Target, a CdiI immunity protein domain-containing protein from Gammaproteobacteria: MESYKLIKSVLGGIYGAQLGLDDEEAIAAFRKDLQHEPFRKGIETELKKAFGDESLSWEKLMDDCEVSFFETEEEAKSVAKEFLWDVVFPAD

Starting nanobody: AVQLQASGGGFVQPGGSLRLSCAASGFTSSLDSMGWFRQAPGKEREFVSYILGSVGFAYYADSVKGRFTISRDNSKNTVYLQMNSLRAEDTATYYCAKETTEIPGGLTDTTLYWGQGTQVTVSS

Backbone model:
């Protein structure tokens, strides 16, 4: 059905270029939403699946959600990790 | 100051429907989450539903899942609660709530602004 619906909502609704937030503002907005446990649990589930999904193109996903255009999959995935994974699963 | 105006309550038979509205005015942000709580006489106020601002994610108390739907019109700073298949145990005063607007990234002192309640009475 709709794969990665929550990830797409964060990319388009928080990190979308048209929203006009800089990176720190966007990450702060995402963290505020993560205080809602049902949303946090849903995002955690999707991220664990998405970052292990070899069929997922982060380049295409980030472009489709109007976040940014990236020239390589590696670059897109690295930014996605910074914007999503690292915010939800911060290292010590 | 933030003001929340809730409306739409009333009397309805079991199985009926009502739609609540809550309009926010004053200092507001479309990124702020809004929701509904309720309190029946002699009981503690309980969570009903919440909708996150920019991402639009909605969630519900188990007791209302499948019967209630929360929605938001960001252009009007208004949230709605469509209540279907109403039951006697849904009888309560329903309160609209909104998260405070804080510096992005702050987890401290998240507080809810509360509107005045609107009465929902479900009785045969």
């Amino acid at each position: 059905m709709e794969s990665y619906k929550l990830i797409k909502s964060v990319l388009g609704g928080i990190y979308g270029a048209q929203l006009g937030l800089d990176d720190e503002e966007a990450i702060a907005a995402f963290r505020k939403d993560l205080q809602h446990e049902p949303f946090r649990k849903g995002i955690e589930t999707e991220l664990k699946k998405a970052f292990g999904d070899e069929s997922l193109s982060w380049e295409k996903l980030m472009d489709d959600c109007e976040v940014s255009f990236f020239e390589t999959e590696e670059e897109a995935k690295s930014v996605a990790k910074e914007f999503l994974w690292d915010v939800v699963f911060p290292a010590d | 100051a933030v003001q929340l105006q809730a409306s739409g309550g009333g009397f309805v038979q079991p199985g009926g429907s009502l739609r609540l509205s809550c309009a926010a005015s004053g200092f507001t942000s479309s990124l702020d989450s809004m929701g509904w709580f309720r309190q029946a006489p002699g009981k503690e106020r309980e969570f009903v539903s919440y909708i996150l601002g920019s991402v639009g994610f909605a969630y519900y108390a188990d007791s209302v899942k499948g019967r209630f739907t929360i929605s938001r019109d960001n252009s009007k700073n208004t949230v709605y609660l469509q209540m279907n298949s109403l039951r006697a145990e849904d009888t309560a005063t329903y309160y609209c709530a909104k998260e405070t607007t804080e510096i992005p990234g702050g987890l401290t002192d998240t507080t809810l602004y509360w509107g005045q309640g609107t009465q929902v009475t479900v009785s045969s």

The site comprised helical target residues, including S9, I14, K32, D33, P38 and F39, and the loop residues L19, L21 and H36. At the start, the binder's CDR2 covered the surface around target H36 and F39, while binder D32 formed a salt bridge with target K32. Numbering is sequential along each chain rather than by an antibody scheme. All structures and outcomes here were predicted by computation, and none was measured.

## Variant 1

E99->T in CDR3 was predicted to weaken binding greatly. The glutamate had rested against target K32 and hydrogen-bonded to target H36. Threonine kept neither contact, probably because it was too short.

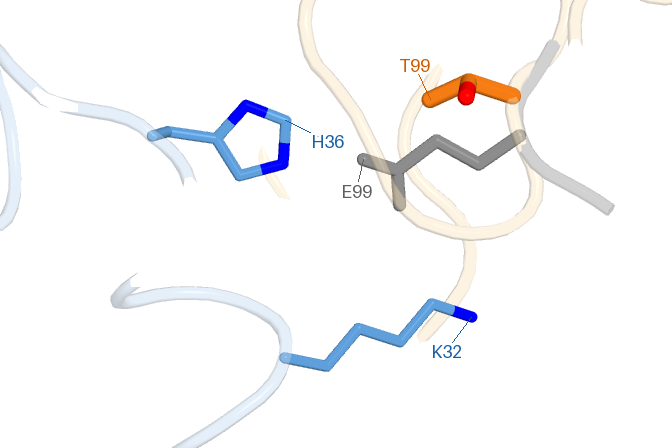
E99->T beside target K32 and H36, with the old side chain gray, the new one orange and target residues blue. Each close-up shows one of several predicted models, with close polar atoms joined by dashes; a bond that most other predictions lack is treated as absent in the text.

## Variant 2

E99->Y was strongly disfavored by the calculation. The model could not place this variant reliably, so its contacts could not be read. A larger polar side chain was apparently no substitute for glutamate either.

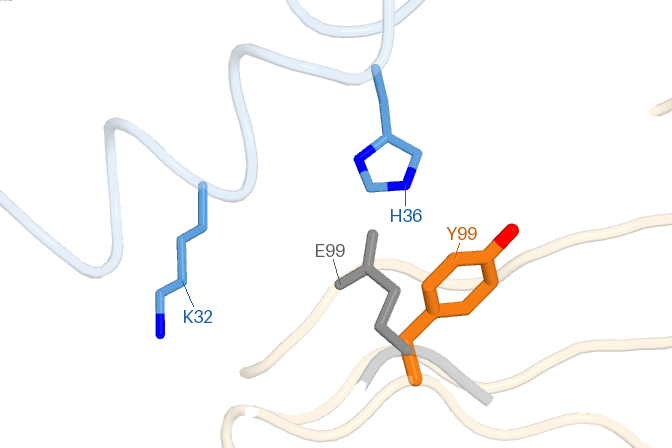
E99->Y with target K32 and H36.

## Variant 3

S30->R in CDR1 was computed to be neutral. Arginine reached target L19, whereas serine had made no lasting contact, but this brought no clear benefit. The start remained the incumbent.

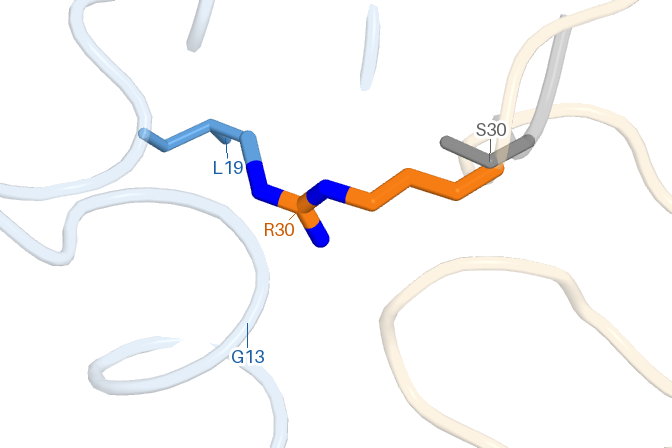
S30->R with target G13 and L19.

## Variant 4

P104->T in CDR3 left predicted binding about the same. Neither residue engaged the target steadily, and the loop seemed not to need proline's rigidity.

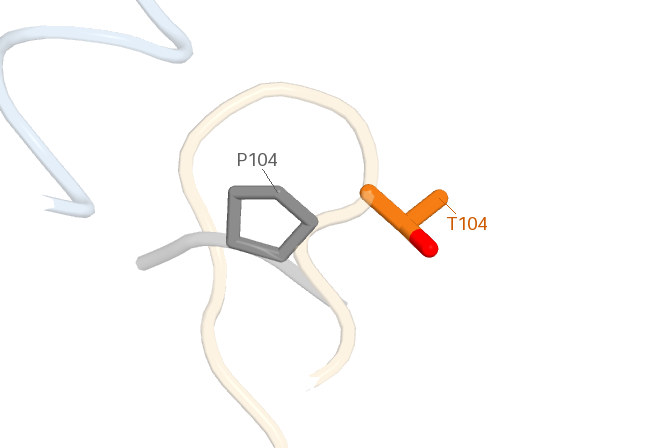
P104->T, with the old binder laid onto the new pose and no target residue near enough to draw.

## Variant 5

F57->Y in CDR2 was neither favored nor disfavored by the calculation. Both rings lay against target L6, P38 and F39, and the hydroxyl added no contact on this nonpolar patch.

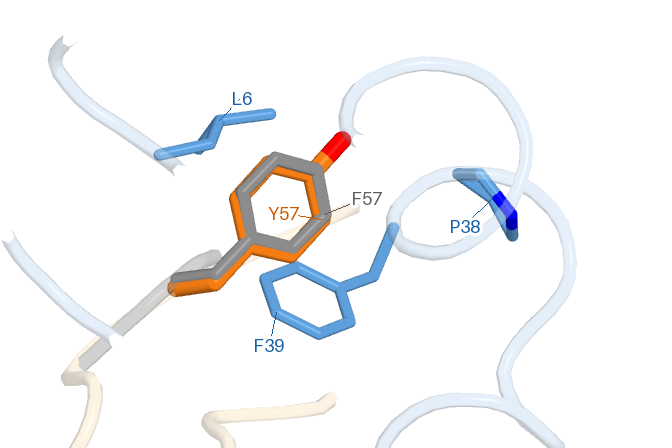
F57->Y with target L6, P38 and F39.

## Variant 6

L107->I in CDR3 made little computed difference. Leucine had only grazed target R31 and Q35, so little was lost when isoleucine made no stable contact.

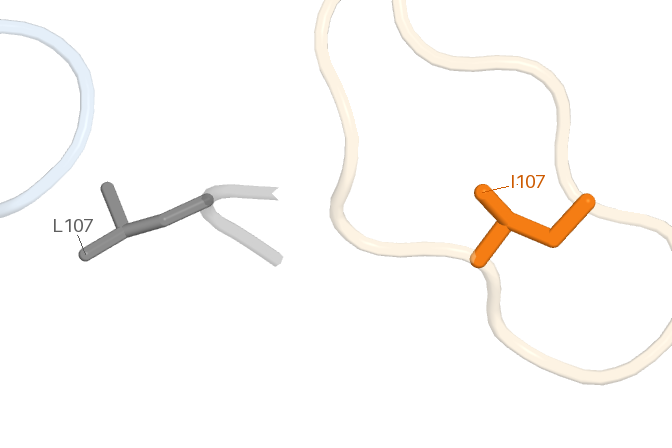
L107->I, with the old binder overlaid on the new pose and no target residue in range.

## Variant 7

S30->R/S33->D was predicted to strengthen binding and became the incumbent. Binder R30 lay against target L19 and now also hydrogen-bonded to the backbone of target G13. Binder S33 had only brushed target D33 and H36, whereas the new aspartate formed a salt bridge with target K32, despite sitting near the like charge of target D33. Since S30->R alone had been neutral, the aspartate probably either supplied the gain or helped the arginine to do so.

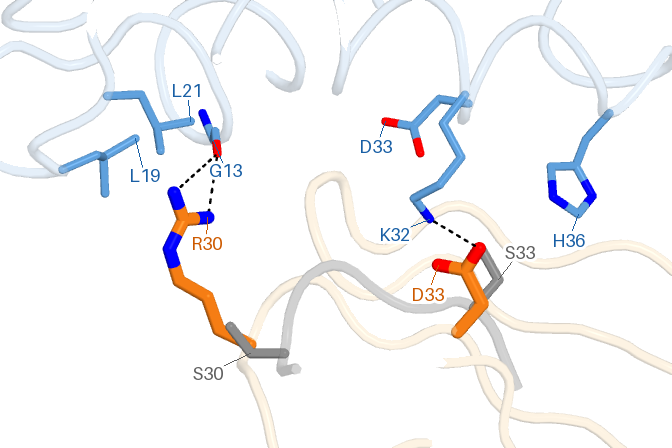
S30->R/S33->D with target G13, L19, L21, K32, D33 and H36.

## Variant 8

Y50->K/G105->Y was computed to be highly unfavorable. In CDR2, lysine kept the tyrosine's contact with target H36 and added a hydrogen bond to it. In CDR3, glycine had skimmed target A28, and its replacement found no steady partner. Losing an aromatic ring against the histidine may have been costly, but the two replacements were not separated.

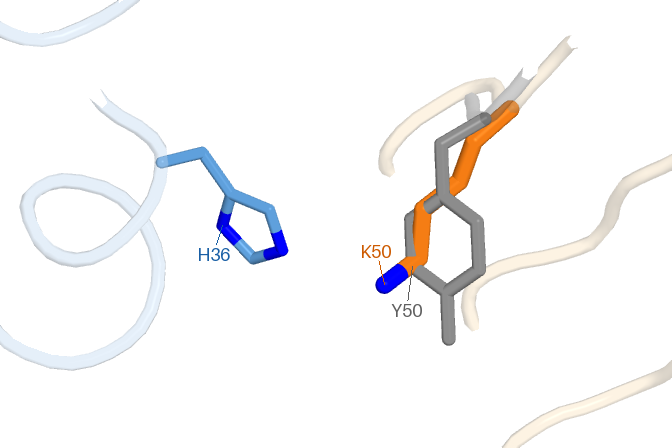
Y50->K with target H36.

## Variant 9

T111->E in CDR3 had no appreciable effect on predicted binding. Neither side chain held a target contact, so the added charge had no evident partner.

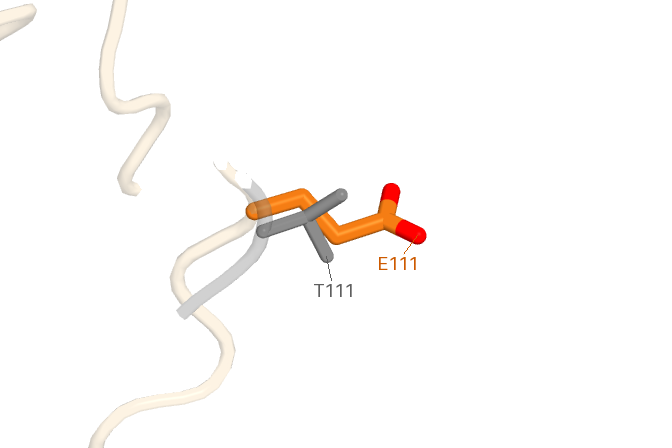
T111->E, with no target residue close enough to show.

## Variant 10

L107->I, now alongside binder R30 and D33, was favored by the calculation and carried forward. Leucine had leaned on target K32 in this incumbent, while isoleucine made no lasting contact. Elsewhere, binder I103 gained packing against target A28, and binder S54 lost its contact with target I14. The benefit of this previously neutral replacement was probably indirect, with the β-branched residue shifting CDR3.

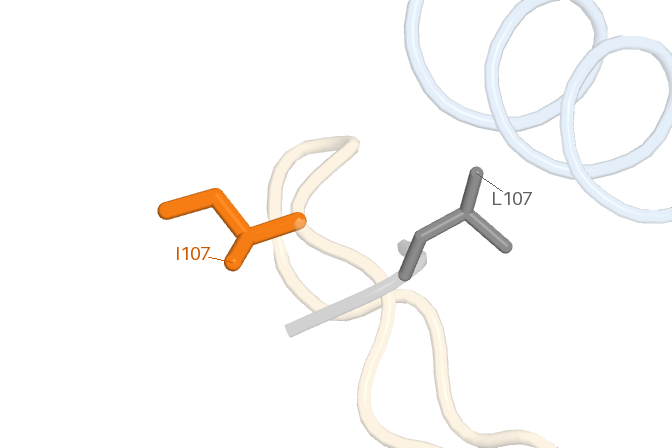
L107->I, with the old binder superposed on the new pose and no target residue nearby.

## Variant 11

F57->Y was predicted to weaken binding this time. Tyrosine retained the packing against target L6, P38 and F39 and added a hydrogen bond to the P38 backbone, so the contacts did not explain the loss. The hydroxyl had helped in neither background.

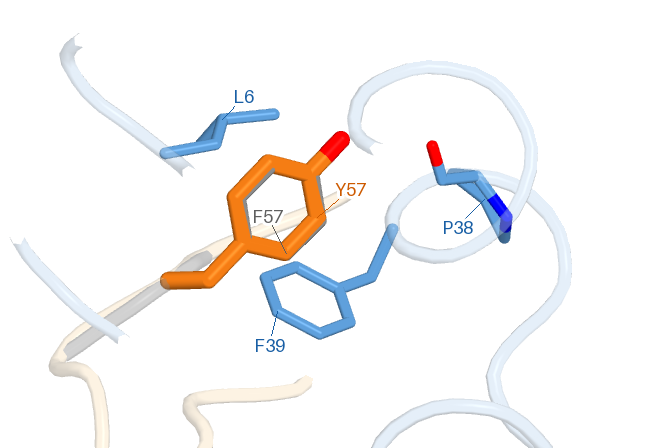
F57->Y beside target L6, P38 and F39.

## Variant 12

R30->S was strongly disfavored by the calculation. Serine gave up the hydrogen bond to target G13 and the packing against target L19. Binder I103 also left target A28, and a new salt bridge from binder E99 to target K32 did not compensate. Arginine, neutral when added alone, thus appeared important once binder D33 and I107 were present.

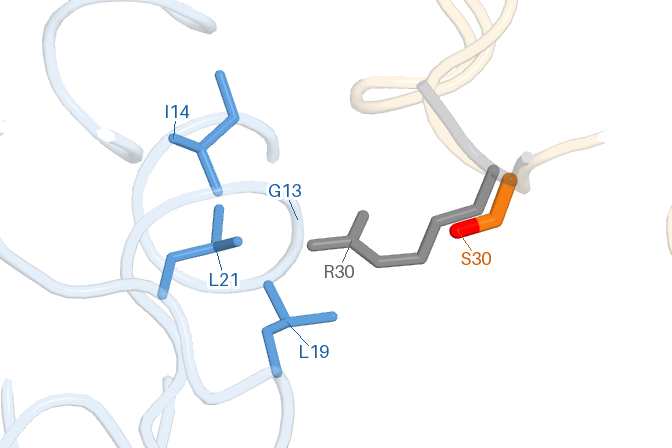
R30->S with target G13, I14, L19 and L21.

## Variant 13

R30->S/G106->R was predicted to weaken binding sharply. Both contacts of binder R30 vanished again, as did that of I103 with target A28, while binder S54 and E99 gained packing against target I14 and K32, respectively. Binder G106 had lightly touched target E24, E25 and A28, and arginine there merely grazed E25. R30->S alone had caused a large loss, and the new arginine did not rescue it.

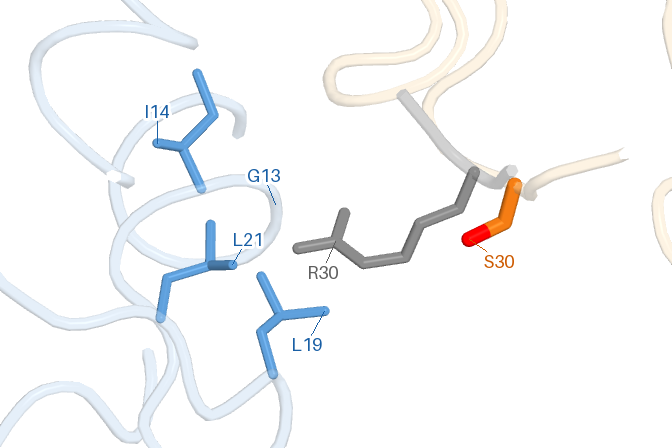
R30->S beside target G13, I14, L19 and L21.

## Variant 14

M34->D in CDR1 was computed to be favorable and gave the new incumbent. Neither residue contacted the target steadily, but binder I103 gained packing against target A29. A small change in loop position may have been responsible, though the contacts offered no direct explanation.

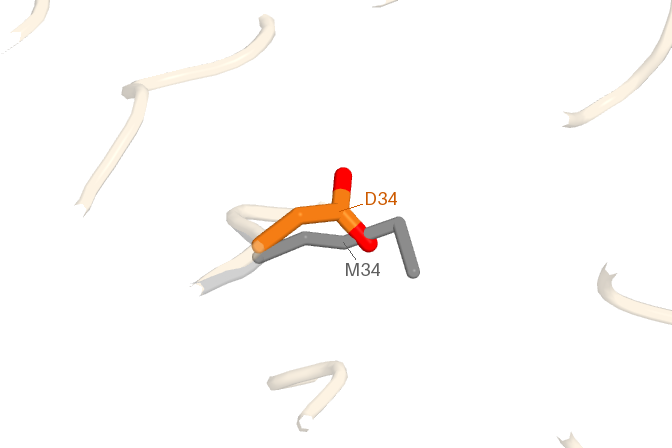
M34->D, with no target residue within drawing range.

## Variant 15

I103->L in CDR3 left predicted binding essentially unchanged and was not kept. Leucine preserved the contacts with target E25, A28 and A29 and also reached L21. Either aliphatic shape seemed to suit this helical face with its small alanines.

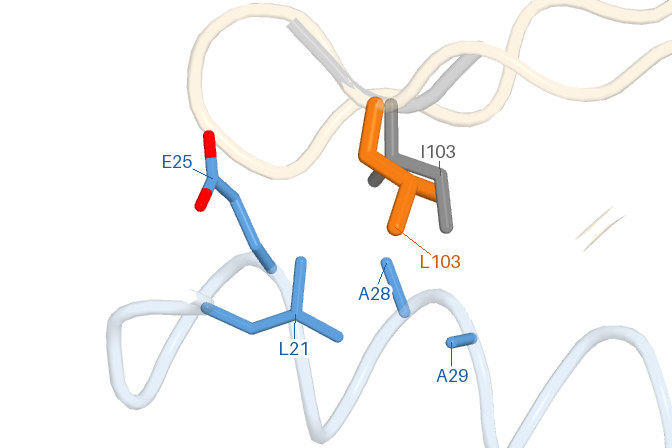
I103->L with target L21, E25, A28 and A29.

## Variant 16

V55->H/G106->K was computed to be very unfavorable. Valine had fitted against target S9, V10, I14 and F39. Histidine lost V10 but hydrogen-bonded to target S9 and D33, while lysine lost the glycine's faint contacts. Binder S54 gained target I14, but R30 lost its bond to target G13, and I103 left target E25 and A28. A bulky polar ring on a largely hydrophobic patch may have displaced the binder, although the lysine could have shared the blame.

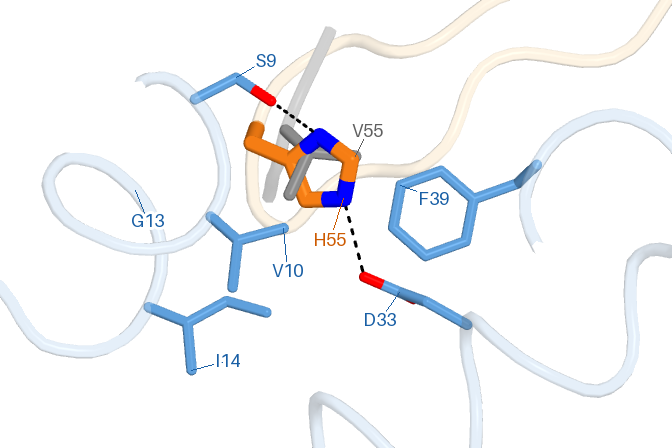
V55->H with target S9, V10, G13, I14, D33 and F39.

## Variant 17

P104->R was neutral in the calculation. Like proline, arginine held no steady target contact. Binder T108 took over from I103 against target A28, apparently an even trade.

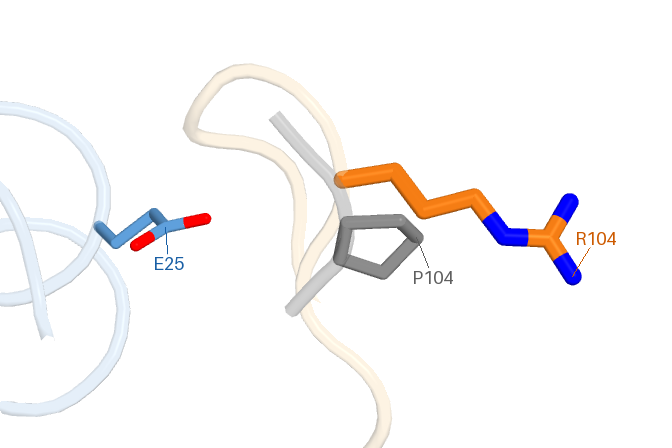
P104->R with target E25.

## Variant 18

G105->L was predicted neither to strengthen nor to weaken binding. Glycine had only brushed target E24 and E25, and leucine found no lasting contact at this acidic edge.

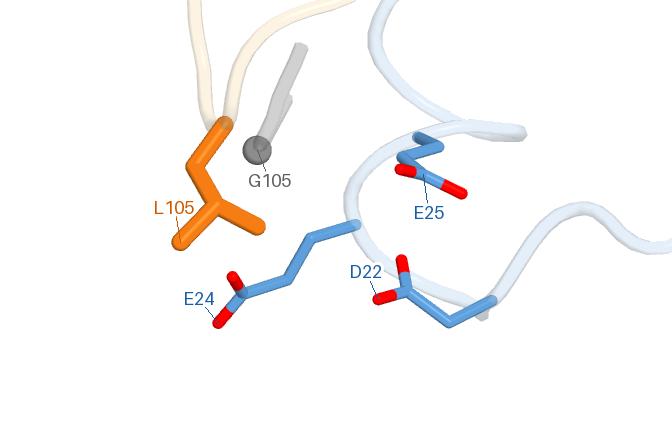
G105->L with target D22, E24 and E25.

## What the predictions favored

The best design overall was variant 14, which carried S30->R/S33->D/M34->D/L107->I. It was predicted to bind far better than the start, and its interface was modelled with confidence.

Final nanobody: AVQLQASGGGFVQPGGSLRLSCAASGFTSRLDDDGWFRQAPGKEREFVSYILGSVGFAYYADSVKGRFTISRDNSKNTVYLQMNSLRAEDTATYYCAKETTEIPGGITDTTLYWGQGTQVTVSS

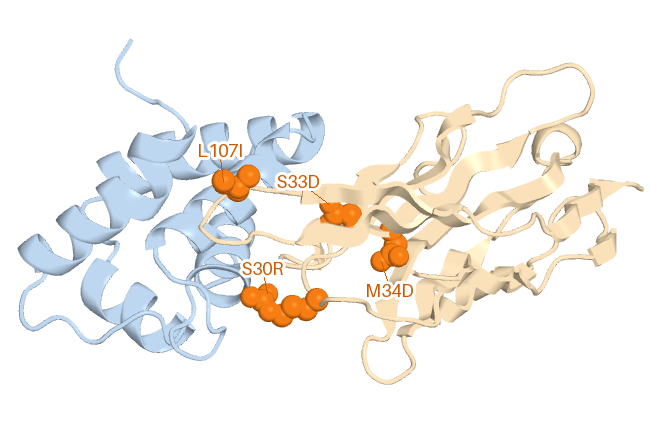
The final complex, with the target pale blue, the binder pale orange and side chains that differ from the start as orange spheres.

The predictions favored a largely hydrophobic and aromatic CDR2. Binder Y50, L52 and Y59 gathered around target H36, compact V55 sat against target V10, I14 and F39, and F57 covered target L6, P38 and F39. Binder S54 and Y59 added hydrogen bonds to target D33 and H36, respectively. L52, S54 and Y59 were never varied, so their roles rested on contacts alone.

In CDR1, the calculation preferred arginine at 30, reaching target G13 and L19, together with aspartate at 33 facing target K32. In CDR3, T101 lay against target K32, and either isoleucine or leucine at 103 suited target A28 and A29. Binder D34 and I107 seemed to help indirectly, while the single replacements at 104, 105 and 111 made little difference.

The predictions argued against removing binder R30 from the improved interface and against adding a hydroxyl to F57. They also disfavored threonine or tyrosine in place of E99 in the starting design, although that glutamate had no steady contact in the final one. Lysine at 50 and histidine at 55 looked best avoided despite their extra hydrogen bonds, with the caveat that each was seen only alongside a second replacement.